# Designing a minibinder against a polyketide cyclase family protein

A phenylalanine flanked by two prolines sits in a loop of our target, an Actinomycetes protein of the polyketide cyclase / dehydrase and lipid transport family. We follow a 74-residue minibinder as it is mutated against this protein. Nothing here is measured: structures and binding effects alike are computational predictions.

Target sequence: MAKSYASAVVAATAERVWQVVRDFNGLPGWHPAIASSVIEDNRPSAEVGCVRYLTMRDGGSVRERLTVLDDLDKSYTYEMLEGPFPVRGYLATVRVFAITETDQAFVEWYAHYDAEGADEPDLDKTFSAGVFATGLTGLSRSMNG

Starting binder: MKRFDRWFIFGFIIAAFVYDGELTEEKREELREEMSDYLDEEELDEFLDALEENIDGWEEVLKKWKEKYEKRRQ

Computed backbone of the complex, before any changes:
């Protein structure tokens, strides 16, 4: 069992940030490495159980199912159904917190998964830096121009 | 050879680093460190210069150097 994690402070309110990230189909609008997203079977993008089909800018594709959407806690959880990564049981969460002192947002993005031990260091760098930190940088920049 | 190809990582990192339409010196040196196991010093200089010259086409620049790397290993 492995875990990958990144977090960032975003200079926008938690409410504004949540309205952006809660759109499960909206990832290409802020994540710089994602070229496109479509929700399979024409389902609503906020419906738990829907699947997003992502195309990465480097040409890979990933299918992910929304398993939890919690507007009160400003979090969503999803699982990877198919992708180019040698993982099993991949379950990821995006979570947004209000920083009451500054009225800014603290955003976490993390995943748990099983992988071969020899692959874990490269997978951790891929997910933590390549996917999560990169995405949070893009989110922060999209909120602030 | 590792089972996982780190060239996926480079794509994600580059996308974040060039988001503002430029590659800063700090980010250029971070990329050099990340890719140092894959490209030698001369190749890194050429790659990073190519990125700076073609920020909007970074995907094609990365693809070109990945193909050079893969051919060299054959």
């Amino acid at each position: 069992m492995a875990k990958s994690y990144a977090s960032a402070v975003v200079a926008a309110t938690a409410e504004r940030v949540w309205q952006v990230v809660r759109d499960f189909n909206g990832l290409p609008g802020w994540h710089p490495a994602i070229a496109s997203s479509v929700i399979e079977d024409n389902r609503p993008s906020a419906e738990v159980g829907c699947v997003r089909y992502l195309t990465m800018r480097d040409g890979g594709s990933v299918r992910e199912r929304l398993t939890v959407l919690d507007d009160l806690d400003k979090s969503y959880t999803y699982e990877m159904l198919e992708g180019p990564f040698p993982v099993r049981g991949y379950l990821a969460t995006v979570r947004v917190f209000a920083i009451t002192e500054t009225d800014q947002a603290f955003v976490e993005w993390y995943a748990h998964y099983d992988a071969e031990g020899a692959d874990e260091p490269d997978l951790d760098k891929t997910f933590s830096a390549g996917v999560f930190a990169t995405g949070l940088t893009g989110l922060s920049r999209s909120m602030n121009g | 050879m590792k089972r996982f190809d780190r060239w996926f990582i480079f794509g994600f990192i580059i996308a974040a680093f060039v988001y503002d339409g430029e590659l800063t010196e700090e980010k250029r040196e971070e990329l050099r460190e990340e890719m140092s196991d894959y490209l030698d010093e001369e190749e890194l200089d050429e790659f990073l210069d190519a990125l700076e010259e073609n920020i909007d086409g970074w995907e094609e620049v990365l693809k070109k150097w990945k193909e050079k790397y893969e051919k060299r290993r054959q």

Each trial mutates the best binder so far, called the parent, which stays in place unless a variant improves on it.

## Trial 1: p.Phe4Trp and p.Phe8Met

Binder residues Phe4 and Phe8 lie in helix 1. The starting design has no reliable placement on the target, so their partners are unknown. It seems from the prediction that the variant binds about as strongly as the parent. Its placement remains uncertain too.

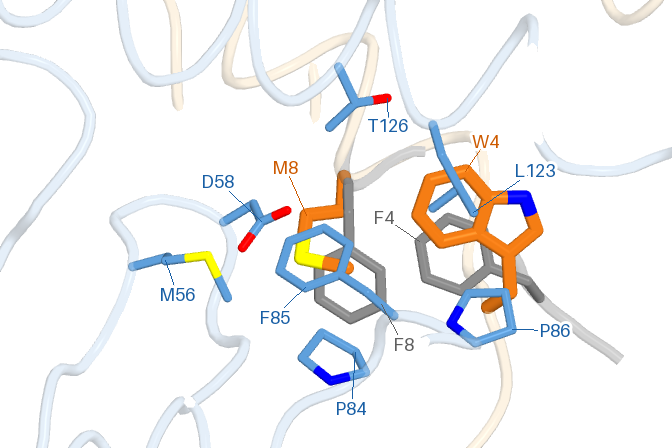
Mutations p.Phe4Trp and p.Phe8Met near target Pro84, Phe85 and Pro86, with the old binder laid onto the new pose (old side chains gray, new orange, target blue). Each close-up shows one of several predicted models, with close polar atoms joined by dashes; the text goes by what most predictions agree on, which may be fewer bonds.

## Trial 2: p.Phe12His and p.Ala16Met

Binder Phe12 and Ala16, further along helix 1, also lack assignable partners. In this variant, the predicted bond with the target is weaker than in the parent. No dependable pose emerges to explain why.

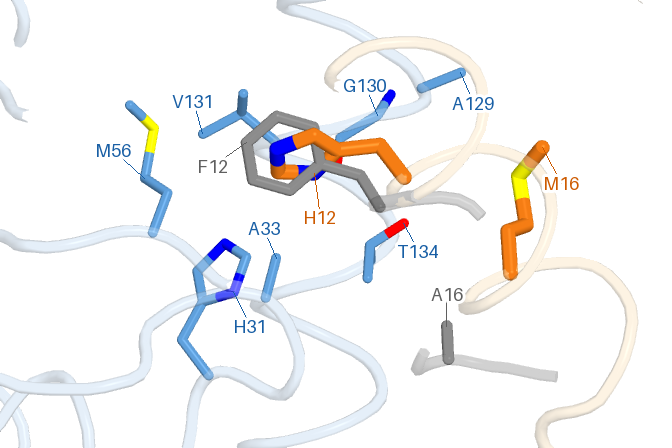
Mutations p.Phe12His and p.Ala16Met near target His31, Val131 and Thr134.

## Trial 3: p.Phe8Ser

Binder Phe8, still unplaced, becomes small and polar. The mutation renders the binder neither more nor less potent in predicted binding. Ser8 only grazes target Asp58.

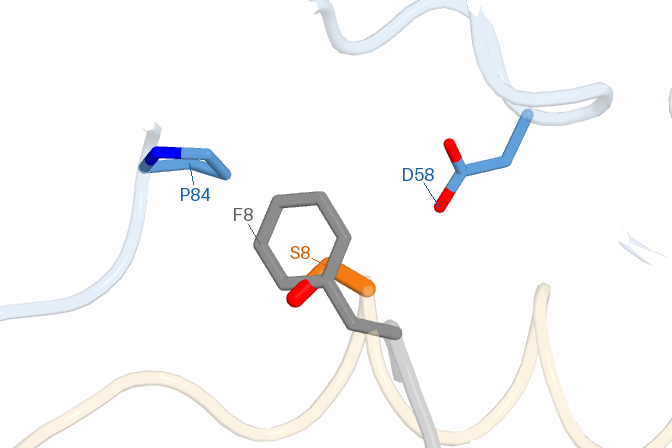
Mutation p.Phe8Ser near target Asp58 and Pro84.

## Trial 4: p.Ala16Lys and p.Trp58Glu

Charges replace binder Ala16 and, in helix 4, Trp58, neither with known partners. This variant seems, by computation, to bind less strongly than the parent. With no settled pose, the cause stays open.

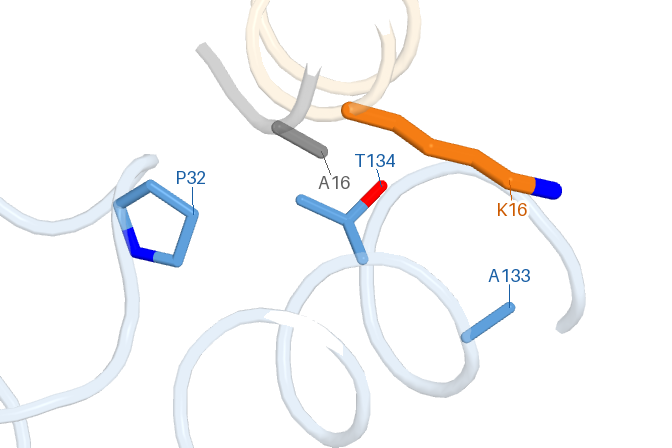
Mutation p.Ala16Lys near target Pro32 and Thr134.

## Trial 5: p.Ala16Met and p.Glu59Leu

Binder Ala16 and helix 4's Glu59, both unplaced, receive larger or more hydrophobic side chains. The modelled bond is weaker than the parent's. Again, no trustworthy contacts account for it.

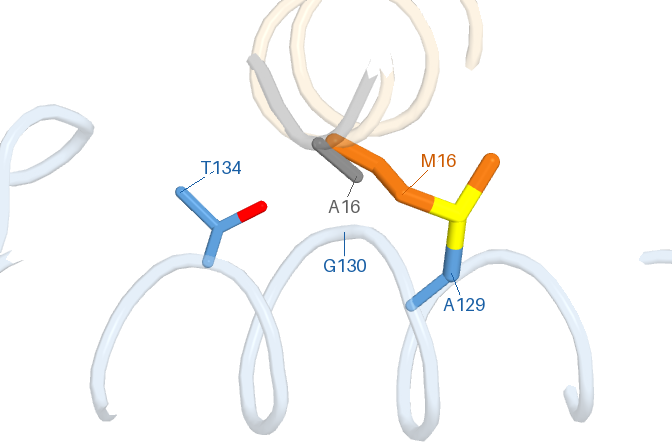
Mutation p.Ala16Met near target Gly130 and Thr134, with the old binder laid onto the new pose.

## Trial 6: p.Phe8Leu and p.Ile9Tyr

These neighbors in binder helix 1 have no established partners. The mutations render the binder far more potent in predicted binding, and the variant becomes the parent.

Leu8 rests against target loop residues Pro84 and Phe85, while Tyr9 lies on Lys125, Thr126 and Gly130 of a target helix. Leucine suits nonpolar rings, and glycine leaves room for a broad tyrosine. Together they probably anchor helix 1, though we cannot divide the credit.

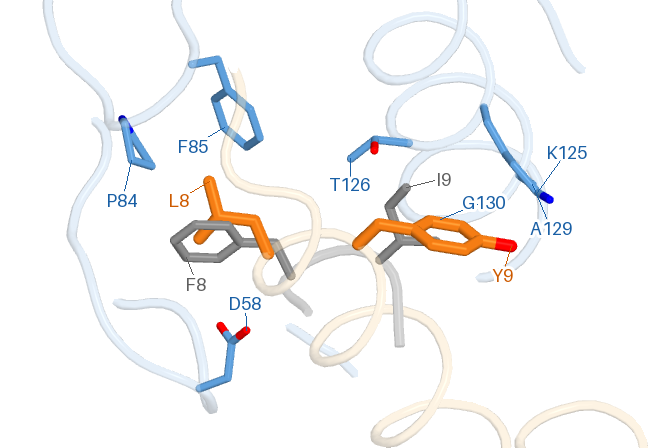
Mutations p.Phe8Leu and p.Ile9Tyr near target Pro84, Phe85, Lys125, Thr126 and Gly130.

## Trial 7: p.Tyr9Glu and p.Tyr19Phe

Binder Tyr9 covers target Lys125, Thr126 and Gly130; Tyr19, in a binder loop, touches target Pro32. It seems that the modelled variant binds far less strongly than the parent.

Glu9 hydrogen-bonds to target Thr126 but loses Gly130 and approaches the negative Asp122. Phe19 keeps target Pro32 and adds Gly138 and Arg141. Lost ring packing and charge repulsion are plausible causes, although the missing hydroxyl at position 19 may matter too.

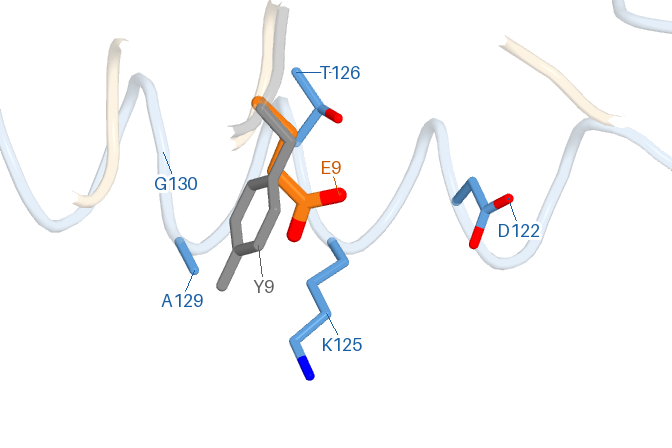
Mutation p.Tyr9Glu near target Asp122, Lys125, Thr126 and Gly130.

## Trial 8: p.Asp5Ile and p.Gly11Tyr

In binder helix 1, Asp5 has no lasting target contact and Gly11 just brushes target Asp58. The variant's predicted bond is stronger than the parent's, so both mutations carry forward.

The pose shifts. Ile5 nestles among target Pro86, Asp119, Asp122 and Leu123. Tyr11 contacts target Ala33, Met56, Arg57 and Asp58, hydrogen-bonding to the backbone of Ala33 and Arg57. Both probably help by filling underused space, and Ile5 also removes a negative charge from an acidic neighborhood.

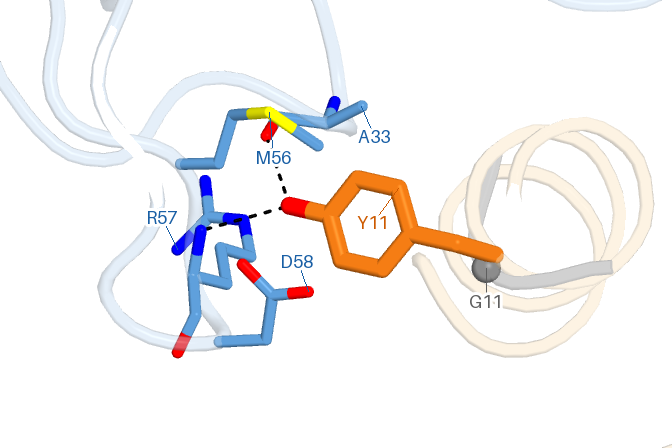
Mutation p.Gly11Tyr near target Ala33, Met56, Arg57 and Asp58.

## Trial 9: p.Tyr19Leu

Binder Tyr19 now leans on target Pro32 and Arg141. The mutation renders the binder far less potent in predicted binding. Leu19 keeps both partners, so the contacts do not explain the drop; perhaps a shorter, wholly nonpolar side chain fits this loop position poorly.

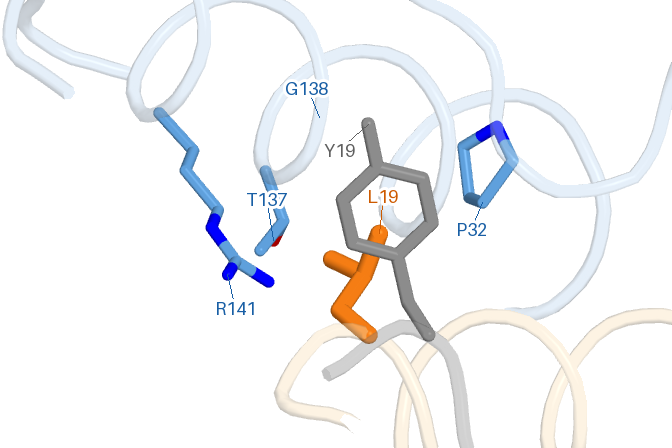
Mutation p.Tyr19Leu near target Pro32 and Arg141.

## Trial 10: p.Ile5Asp and p.Tyr9Ala

Binder Ile5 sits among target Pro86, Asp119, Asp122 and Leu123, and Tyr9 spans target Lys125, Thr126 and Gly130. The variant seems, in the model, to bind far less strongly than the parent.

Asp5 finds no stable partner, Ala9 scarcely reaches target Thr126, and the pose moves. A new salt bridge from binder Arg3 to target Asp119 apparently cannot replace the lost packing.

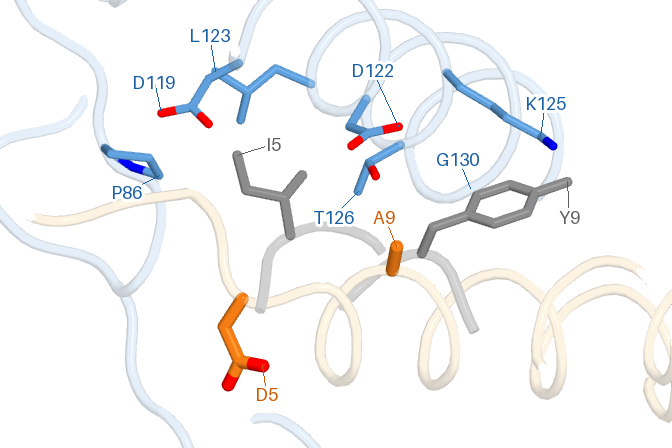
Mutations p.Ile5Asp and p.Tyr9Ala near target Pro86, Leu123 and Thr126.

## Trial 11: p.Arg6Met

Binder Arg6, in helix 1, forms a salt bridge with target Asp122 but lies near the positive Lys125. In the variant, the computed bond is stronger, making it the new parent.

Met6 lies against target Asp122, and binder Lys2 gains contacts with target Pro86 and Asp119 and a salt bridge to Glu116. Relieving the repulsion, together with these gains, probably outweighs the lost bridge.

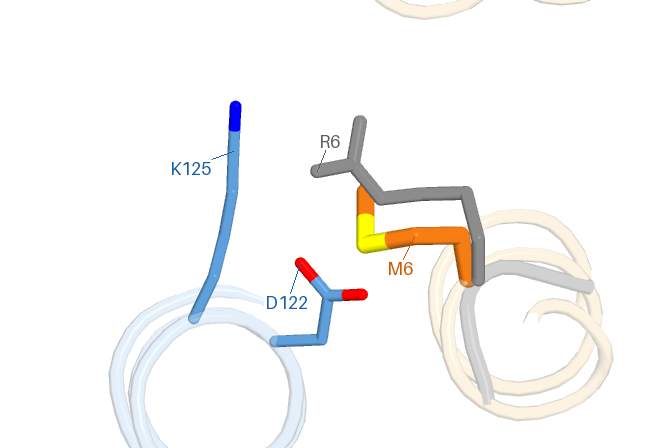
Mutation p.Arg6Met near target Asp122 and Lys125.

## Trial 12: p.Ala15Asn

Binder Ala15, in helix 1, meets target Ala33. The mutation renders the binder far less potent in modelled binding.

Asn15 touches target Pro32 as well, but binder Lys2 loses contacts, including its salt bridge to target Glu116. A larger, polar side chain may fit this nonpolar spot badly and nudge the helix.

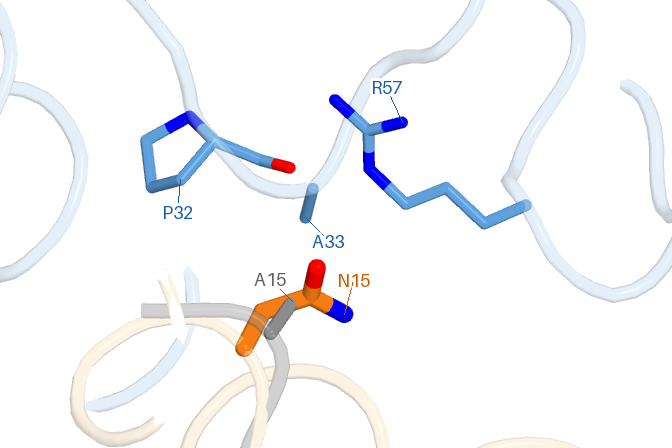
Mutation p.Ala15Asn near target Pro32 and Ala33.

## Trial 13: p.Phe4Trp and p.Phe12Leu

Binder Phe4 touches target Pro86, while Phe12 nests among target His31, Ala33, Met56, Phe85, Gly130 and Val131. It seems that the predicted binding is far weaker than the parent's.

Trp4 spreads over target Pro84, Phe85 and Pro86, but Leu12 keeps only Gly130 and Val131. An underfilled pocket is a likely cause, though this pairing cannot isolate it.

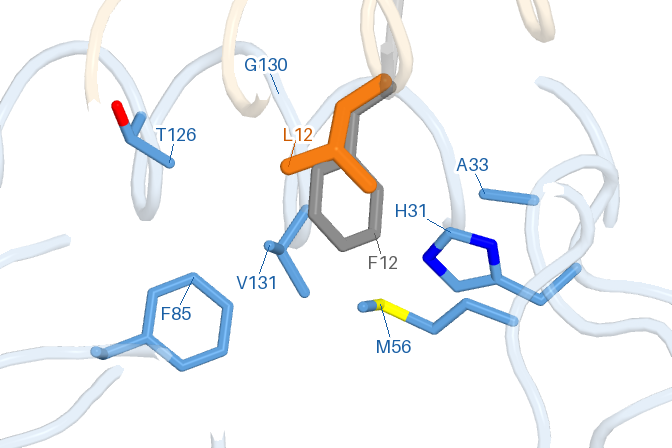
Mutation p.Phe12Leu near target His31, Met56, Phe85 and Val131.

## Trial 14: p.Lys2Ser and p.Ile5Leu

Binder Lys2, just before helix 1, touches target Pro86 and forms salt bridges with Glu116 and Asp119. Ile5 has its usual packing partners and a backbone hydrogen bond to target Thr126. The variant's expected bond is far weaker than the parent's.

Ser2 offers only a backbone hydrogen bond to target Asp122; Leu5 keeps the packing but loses the bond to Thr126. The missing positive charge may be costly, as may leucine's different branching.

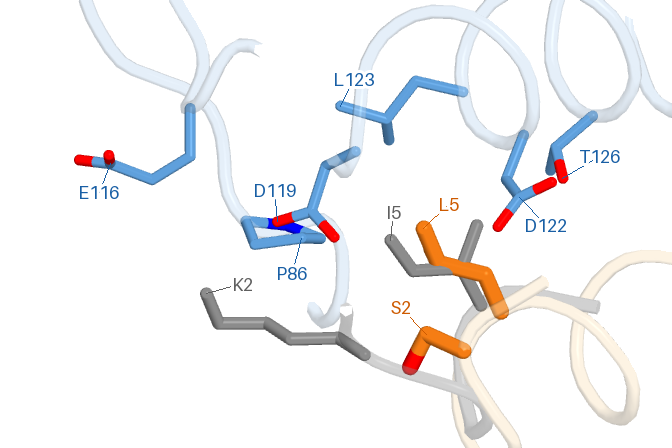
Mutations p.Lys2Ser and p.Ile5Leu near target Glu116, Asp119, Asp122 and Leu123.

## Trial 15: p.Glu34Gln and p.Glu59Asn

Binder Glu34, in helix 2, forms a salt bridge with target Lys125, and Glu59 rests on target Arg57. The mutations render the binder far less potent in predicted binding.

Gln34 hardly reaches target Lys125, and Asn59 hydrogen-bonds to the backbone of target Arg57. Removing acids beside basic residues probably costs attraction, even though binder Asp37 takes over the bridge to Lys125.

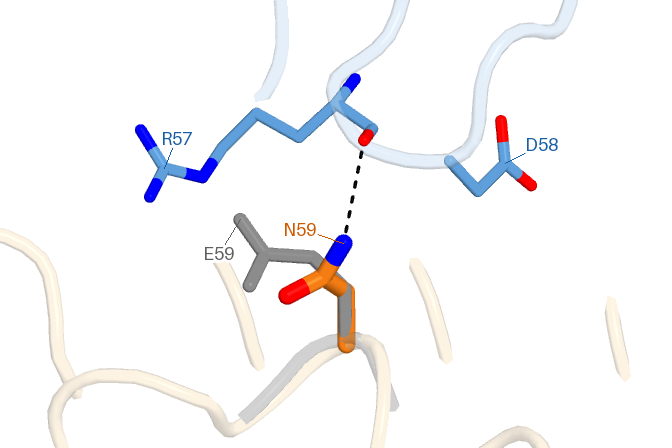
Mutation p.Glu59Asn near target Arg57 and Asp58.

## Trial 16: p.Tyr19Arg

In the current parent, binder Tyr19 touches target Pro32. The variant seems, by prediction, to bind about as strongly, and Tyr19 stays.

Arg19 contacts target Pro32 and Arg141, despite sharing the latter's charge. Unlike leucine, tyrosine and arginine are long and polar at the tip, which may be what this position prefers.

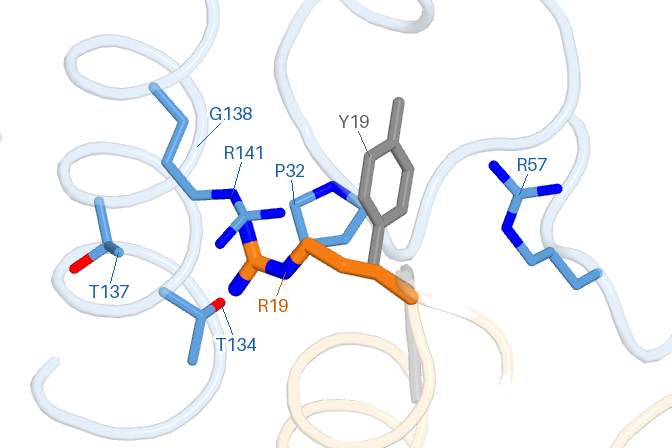
Mutation p.Tyr19Arg near target Pro32 and Arg141.

## Trial 17: p.Met6Asp

Binder Met6 lies against target Asp122. In this variant, the modelled bond is weaker than in the parent.

Asp6 bridges to target Lys125 but sits near the like-charged Asp122, and binder Lys2 loses contacts. This mirrors Arg6: either charge meets a repelling neighbor, which may explain why neutral methionine fares best.

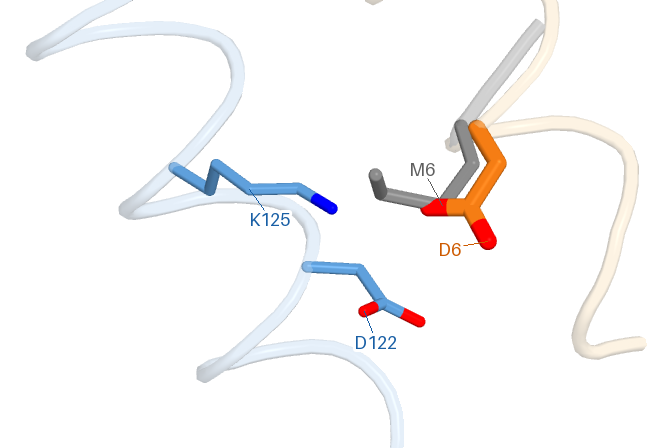
Mutation p.Met6Asp near target Asp122 and Lys125.

## Trial 18: p.Leu8Met and p.Ala16Phe

Binder Leu8 contacts target Pro84 and Phe85, while Ala16 contacts target Pro32 and Thr134. The mutations render the binder far less potent in computed binding.

Met8 keeps the same partners and Phe16 adds target Thr137 and Arg141, yet binder Lys2 again loses contacts. The ring may displace the helix, though Met8 could contribute.

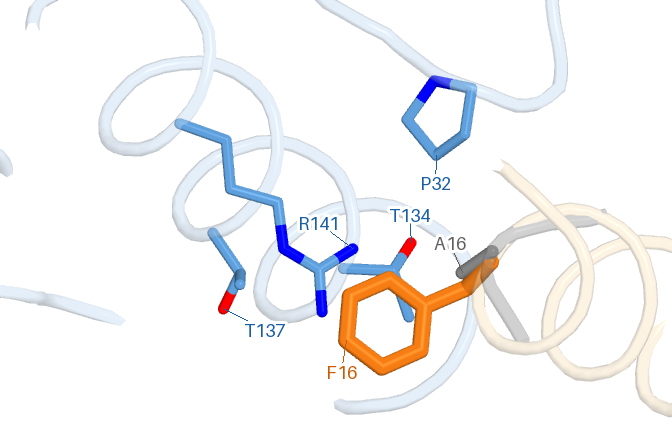
Mutation p.Ala16Phe near target Pro32, Thr134, Thr137 and Arg141.

## Trial 19: p.Phe12Leu

Binder Phe12, in the pocket lined by target His31, Met56 and Phe85, now changes alone. It seems that the modelled variant binds less strongly than the parent.

Leu12 again reaches only target Gly130 and Val131, suggesting that the pocket needs the full ring. The drop is smaller than in trial 13, so Trp4 probably added to that loss.

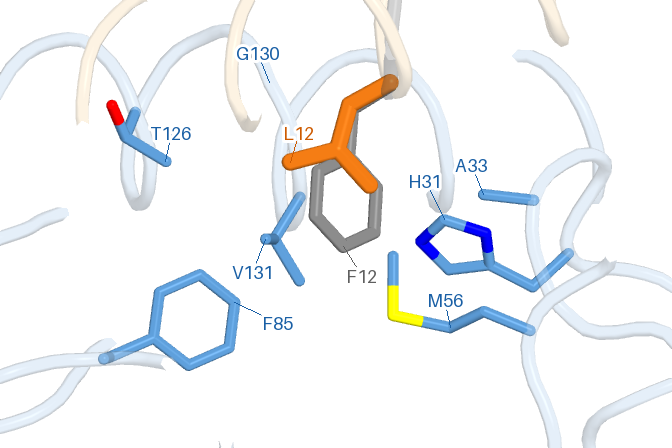
Mutation p.Phe12Leu near target His31, Ala33, Met56 and Phe85.

## What this target wants from a binder

The best design comes from trial 11 and carries p.Asp5Ile, p.Arg6Met, p.Phe8Leu, p.Ile9Tyr and p.Gly11Tyr. It has a confidently modelled interface and far stronger predicted binding than the start.

Final binder: MKRFIMWLYFYFIIAAFVYDGELTEEKREELREEMSDYLDEEELDEFLDALEENIDGWEEVLKKWKEKYEKRRQ

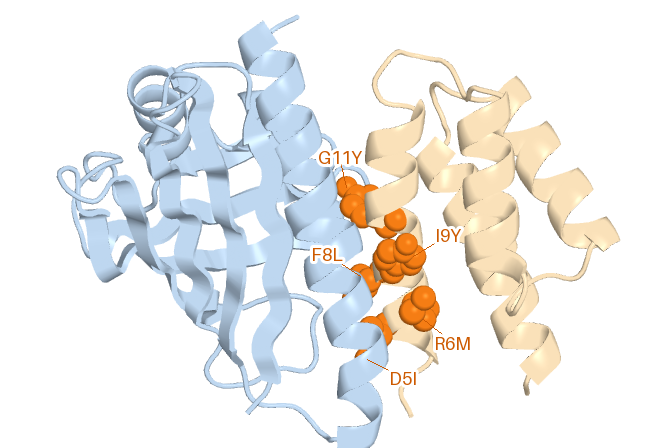
The final complex, with the target pale blue, the binder pale orange and side chains that differ from the start as orange spheres.

The predictions favor an interface carried by binder helix 1: hydrophobic Ile5 and Leu8 against the target's Pro84–Pro86 loop, Tyr9 across the target helix, Tyr11 hydrogen-bonding to target backbone, and Phe12 filling the pocket beside target Phe85. Around this core, they favor neutral Met6, small residues at binder positions 15 and 16, and a long, polar-tipped one at 19. Complementary charges complete the picture, with binder Lys2 facing target Glu116 and Asp119, and binder Glu34 and Glu59 facing target Lys125 and Arg57. Many of these preferences rest on paired mutations and remain tentative.

The predictions disfavor shrinking the rings at binder positions 9 and 12, placing acids at 5, 6 or 9 near the target's aspartates, adding bulk at 15 or 16, and putting leucine at 19.